Researcher: A phenylalanine on one of the target's helices, next to a leucine in the sequence, marks a hydrophobic part of this site. The target is a pyridoxamine 5'-phosphate oxidase family protein from a Patescibacteria bacterium.

Its sequence is: MSRPENFKKNEKAKYFLNQHWATTIVSTADKQGKPRAALFASLTMIDNSTIIMACSDFQKTYKNLKENPYAHFLVIGLGRDYLDYEGVDGVRVIAKLAKDKKDGAYFKLFQKKMSSIGYKMTNYLVFKVIEIHSLAFMPRIENNKDK

The starting minibinder, 94 residues long, is: MKKVIVTRPLYVLSPEELVEYLSKFPGVVSVELSNEEAEEIDGVDVVVGELKITFDDGSVQDMGVVLAKVEAEVEENGEFIEKKVLLAKVYDLN

Predicted starting complex, target first:
Amino acid sequence: MSRPENFKKNEKAKYFLNQHWATTIVSTADKQGKPRAALFASLTMIDNSTIIMACSDFQKTYKNLKENPYAHFLVIGLGRDYLDYEGVDGVRVIAKLAKDKKDGAYFKLFQKKMSSIGYKMTNYLVFKVIEIHSLAFMPRIENNKDK
Amino acid sequence: MKKVIVTRPLYVLSPEELVEYLSKFPGVVSVELSNEEAEEIDGVDVVVGELKITFDDGSVQDMGVVLAKVEAEVEENGEFIEKKVLLAKVYDLN
């Protein structure tokens, strides 16, 4: 299987965000631009432009998103060929909060399951993807020309 | 206590293929997908469900799953092609 860096950006985002138990750094800001970062493990990219995330409405991340709907998602992962040490790779996604949901099948199932591990899930958020950027620590020999 | 650990996205053609894939892990006696419910999330059709994996030592792994219809680039014969598949994101919440 080819490395994720050879995929179109949306395929790379789906690869890294949809790894099971993937832990994503979610960055948000309040209306004054004061930044926050937090770890979330519940992100699922359900199509090329849509990300869902379980959350709690008492979290600062949630409160920031109600004042400023933009979020940055950073996923750092090992590449598929761990032994060649190209393996630090990932994706950064900028997205905008579109919906705040407290009902439906996803909510009911995951609220029940999250409760069993002590996490109070009060809602889930639906984000629409704006930008996707590849993350690599080591430069590769390729010409990444902007238009 | 036994567990299946899946670290990569699962792309399957059907829910039955997901069950078959999980059934092949060492020590797995049975895999049951249940309580499937379809939902449209902001224009995207998904199915949410529960997976129960029973192991030969009597332990049980209880997971949630989201199945989403996506187009994905898959490698066949050294080439990337686009296919419509189900993306399966599983959650081990035990």

Modeller: All the structures and binding outcomes here are computational estimates, and none has been measured.

Researcher: What does the first trial, V48→S in the binder, do?

Modeller: It is computed to be strongly unfavorable. V48, on a binder strand, rests against target A105, Y106, L109 and that phenylalanine, F110. The serine variant cannot be placed reliably, probably because a small polar side chain suits this oily patch poorly.

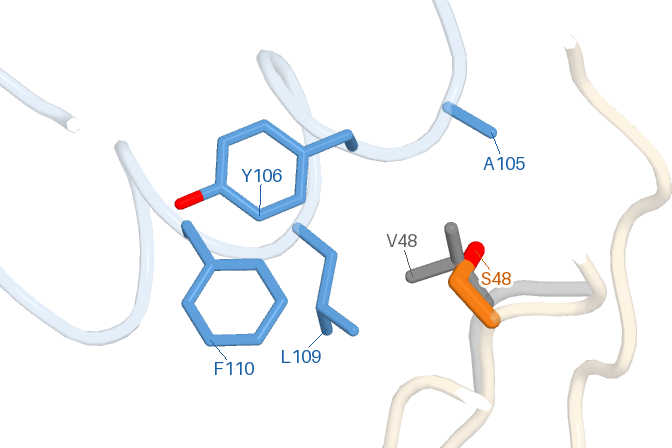
V48→S is overlaid on the earlier pose near target A105, Y106, L109 and F110, with the old side chain gray, the new one orange and target residues blue. These views use one predicted model apiece and draw its polar contacts as dashes; the description keeps to bonds found in a majority of the models.

Researcher: What about V6→A?

Modeller: That is computed to be highly unfavorable. Binder V6 lies in a loop against target H20, and with alanine no dependable binding arrangement emerges. The lost methyl groups may have supported that contact.

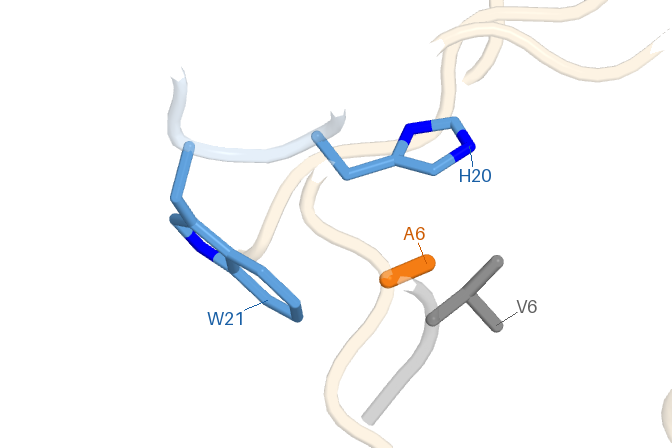
V6→A is overlaid on the earlier pose beside target H20 and W21.

Researcher: And A72→K + E75→M?

Modeller: The pair is computed to be very unfavorable. Binder A72 only grazes target E11 and K14, and binder E75 grazes target S2. The variant's position is uncertain, the faint original contacts don't explain why, and neither replacement can be singled out.

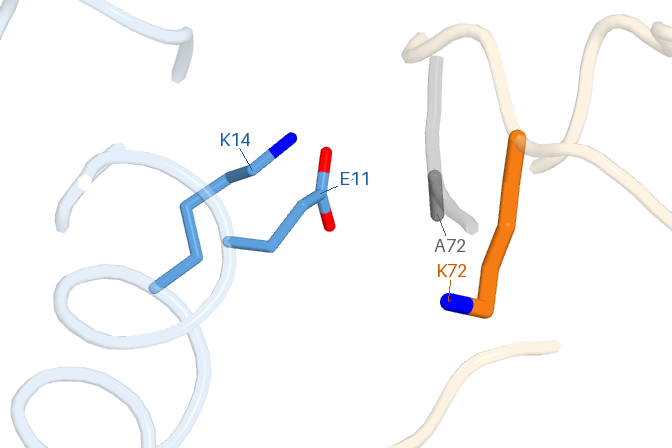
A72→K is overlaid on the earlier pose near target E11 and K14.

Researcher: How does Y91→F fare?

Modeller: It is computed to be strongly favorable and becomes the current lead. Binder Y91 touches target S42 and F110 and hydrogen-bonds to T44. Phenylalanine instead sits against target L109, F110 and K113, which suggests that losing the hydroxyl lets the ring settle on the helix's nonpolar surface. Binder Y11 also gains a hydrogen bond to target E11, and binder E50 a salt bridge to target K112, though a few packing contacts disappear.

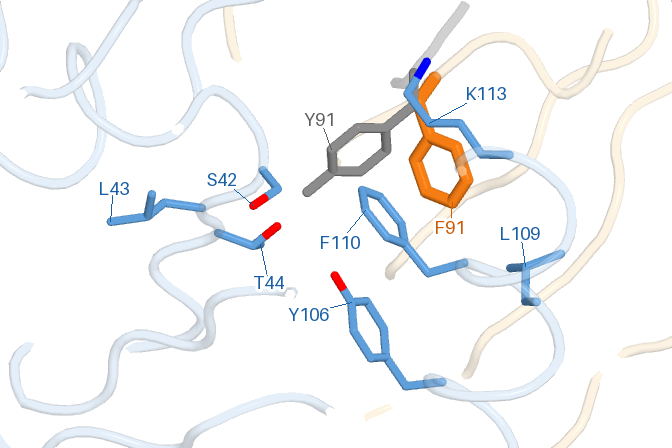
Y91→F is shown with target S42, T44, L109, F110 and K113.

Researcher: What happens with E73→G?

Modeller: The result is computed to be unfavorable. Binder E73 forms a salt bridge with target R3, whereas glycine merely brushes target F7 and E11. Losing the charge pair may matter, as may glycine's flexibility within a strand.

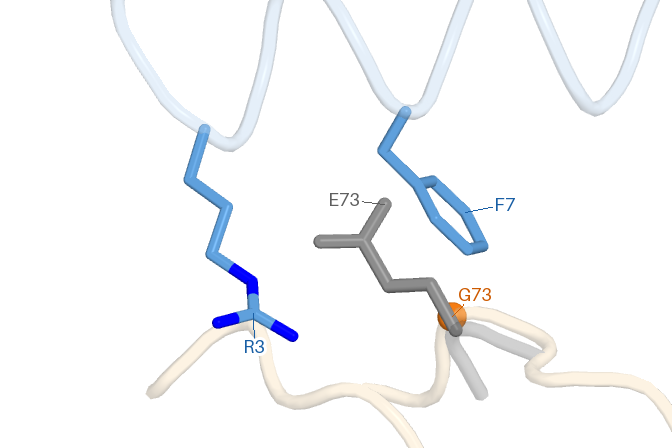
E73→G is shown near target R3 and F7.

Researcher: And D92→S?

Modeller: This is computed to be unfavorable. Binder D92 hardly reaches target K113, while serine makes a backbone hydrogen bond to it. The contacts don't account for the decline.

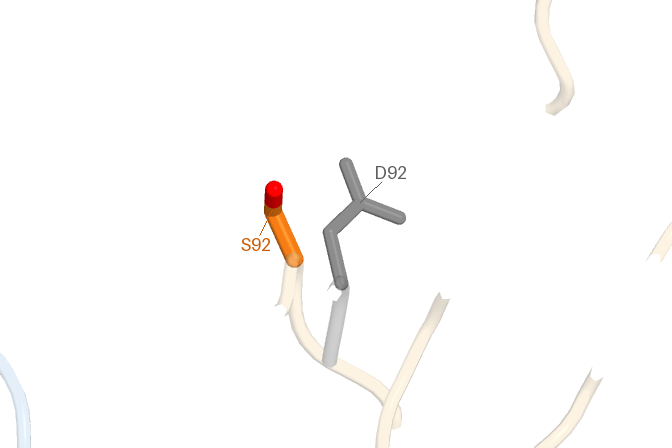
D92→S is shown with no target residue close enough to draw.

Researcher: What comes of I5→T + V46→I?

Modeller: Together they are computed to be favorable, and both enter the current lead. Binder I5 leans on target W21, but threonine keeps no consistent contact. At binder position 46, valine scarcely meets the target's own I46, while isoleucine reaches both it and target Y106. Fuller hydrophobic packing is a plausible cause, but neither replacement is tested alone.

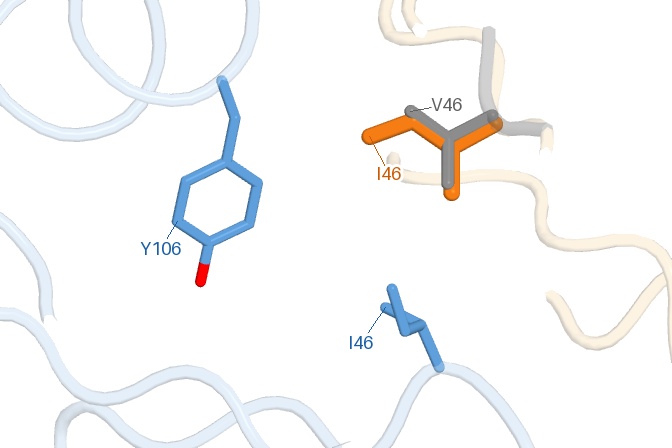
V46→I is shown with target I46 and Y106.

Researcher: What does F91→Y do in this background?

Modeller: It is computed to be unfavorable by a wide margin. The ring leaves target L109 and K113, lies against S42 and F110, and hydrogen-bonds to T44 and the L43 backbone. Binder I41 also loses target Y106. Both directions of this swap suggest that nonpolar contact with the helix is worth more than the hydroxyl's bonds.

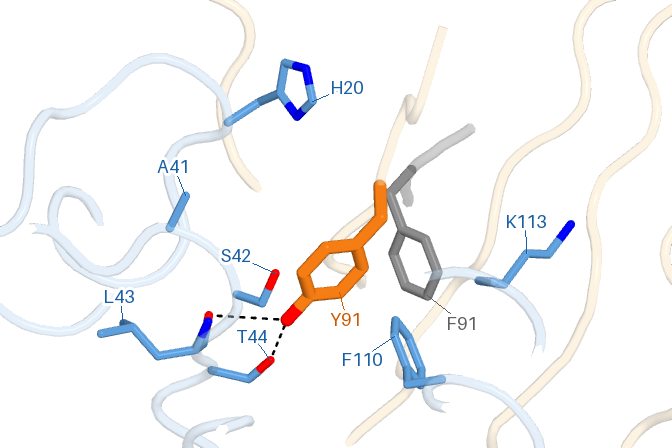
F91→Y is shown with target S42, L43, T44, F110 and K113.

Researcher: How about L87→I?

Modeller: That replacement is computed to be unfavorable. Binder L87 lies against target K14, whereas isoleucine only skims K14 and N18. Branching nearer the backbone may shorten its useful reach. Two backbone hydrogen bonds appear elsewhere, but binder Y11 loses its bond to target K14, and binder E37 its salt bridge to target K108.

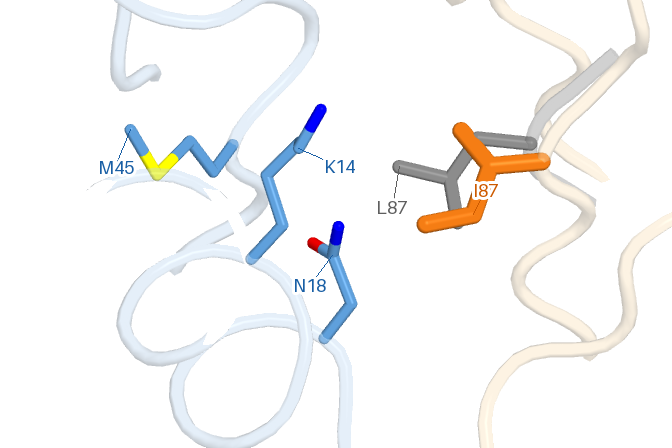
L87→I is shown near target K14, N18 and M45.

Researcher: And L93→V?

Modeller: It is computed to be markedly unfavorable. Both side chains touch target K113, so the local contact explains little. The losses are distant: binder I41, D42 and E73 part from target Y106, V126 and R3, respectively, perhaps because the binder shifts.

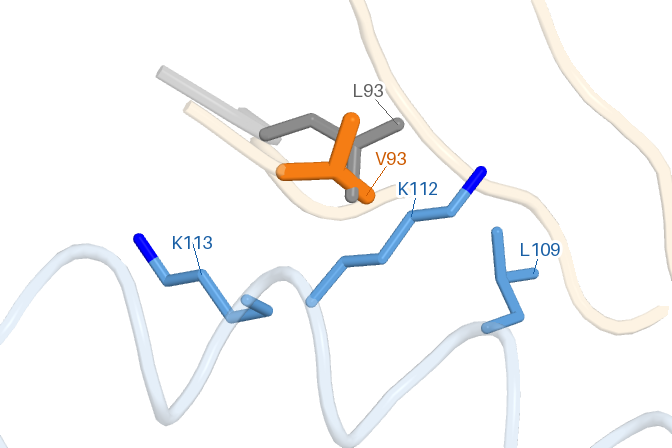
L93→V is shown beside target L109, K112 and K113.

Researcher: What is the outcome of L87→V?

Modeller: Valine is computed to be strongly unfavorable. It gives up leucine's contact with target K14 and only grazes N18, and binder Y11 again loses its bond to K14. Valine branches like isoleucine but is shorter, which fits the idea that this position needs reach.

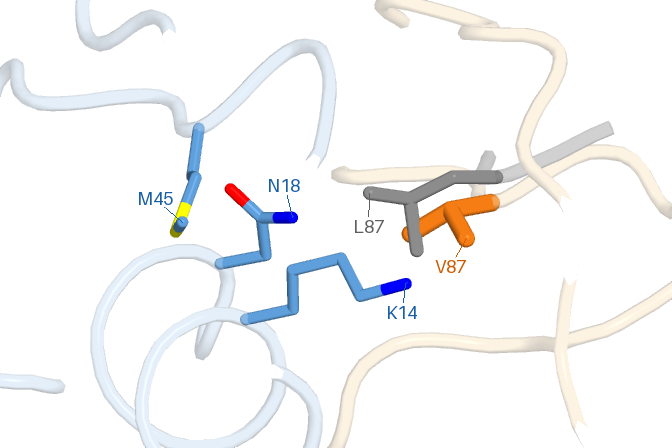
L87→V is shown near target K14, N18 and M45.

Researcher: What about V70→S?

Modeller: This is computed to be favorable and joins the current lead. Binder V70 sits against target D47. Serine keeps that contact and adds a hydrogen bond to the backbone of target I46, so a small hydroxyl seems suited to this polar edge. The gain comes even though binder I41 loses target I46 and binder E73 loses its salt bridge to target R3.

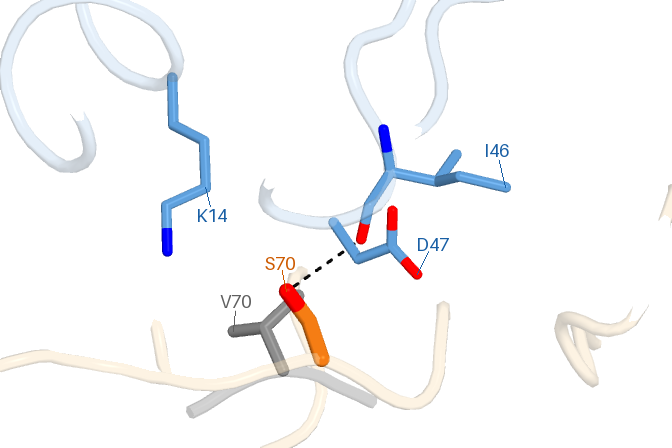
V70→S is shown with target K14, I46 and D47.

Researcher: And N94→L, at the binder's end?

Modeller: It is computed to be very unfavorable. Asparagine lightly touches target K113 and S116, and leucine just S116, which explains little. Farther off, binder V66 loses target F110, and binder L87 trades target K14 for target I46.

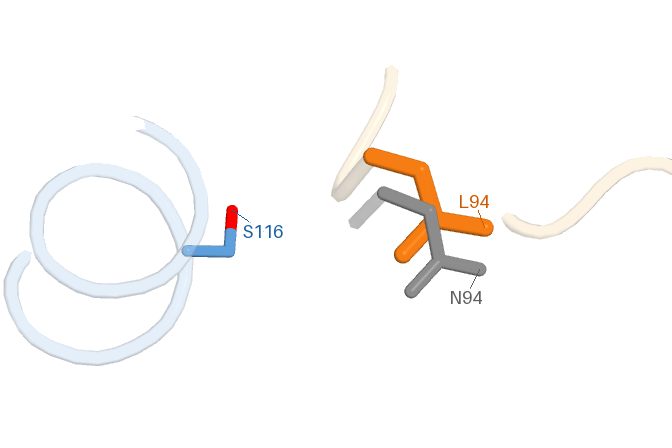
N94→L is shown beside target S116.

Researcher: How does I41→M turn out?

Modeller: Methionine is computed to be highly unfavorable. It meets the same target residues as isoleucine: I52, Y106, Y124 and V126. However, binder I46, V66 and A68 lose target Y106, F110 and I46, respectively. The longer chain may disturb the surrounding hydrophobic packing, and new contacts elsewhere apparently don't compensate.

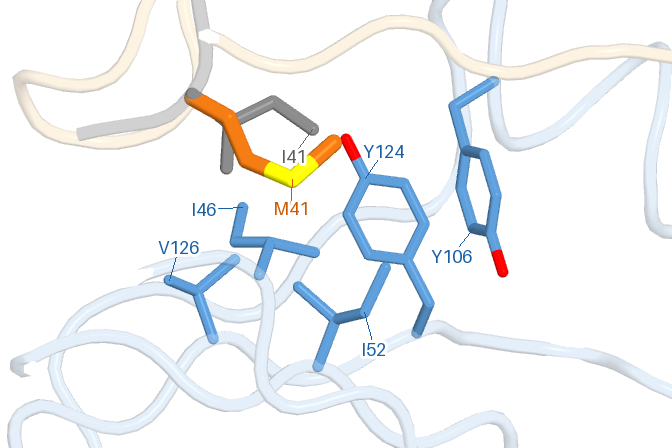
I41→M is shown among target I46, I52, Y106, Y124 and V126.

Researcher: And K89→I?

Modeller: It is computed to be roughly neutral, so lysine stays. Binder K89 touches target N18 and T44 and hydrogen-bonds to the L43 backbone. Isoleucine keeps the first two and exchanges the bond for contact with target I46, while binder S70 loses its contacts. Gains and losses may simply balance.

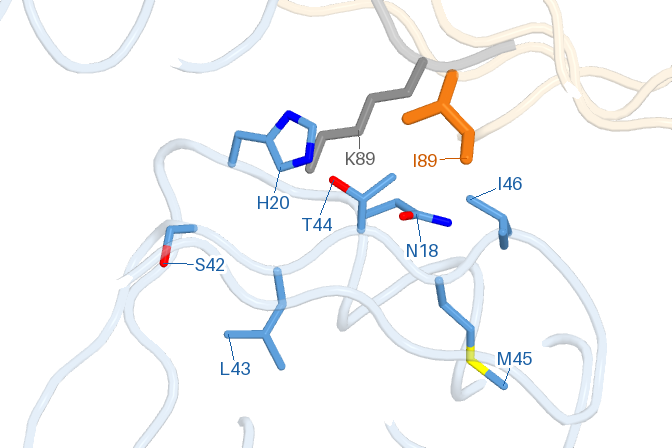
K89→I is shown with target N18, L43, T44 and I46.

Researcher: Which design comes out best overall?

Modeller: The one carrying I5→T + V46→I + V70→S + Y91→F. Its predicted binding is far better than the start's, and its interface is modelled with confidence.

Its sequence is: MKKVTVTRPLYVLSPEELVEYLSKFPGVVSVELSNEEAEEIDGVDIVVGELKITFDDGSVQDMGVVLAKSEAEVEENGEFIEKKVLLAKVFDLN

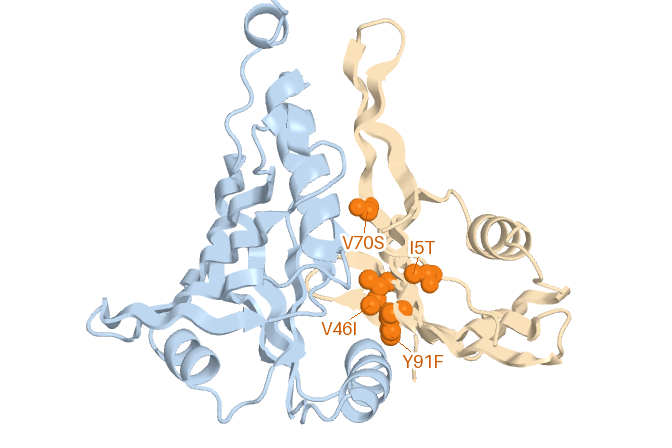
The final complex shows the target in pale blue and the binder in pale orange, with side chains that differ from the start as orange spheres.

Researcher: So what does this target want from a binder?

Modeller: The predictions favor well-fitted nonpolar side chains over target I52, Y106, L109, F110 and Y124: on the binder, isoleucine at 41, valine at 48, phenylalanine at 91 and possibly isoleucine at 46. They also favor binder V6, L87 against target K14, L93 by target K113, and a small hydrogen-bonding side chain at 70. Around the rim, binder E37, D42 and E50 pair with target lysines, though these are untested, and binder E73, D92 and N94 do better than the alternatives tried. Binder position 89 accepts lysine or isoleucine. The predictions argue against hydroxyls at 48 or 91, methionine at 41, and shorter or beta-branched substitutes for the leucines at 87 and 93.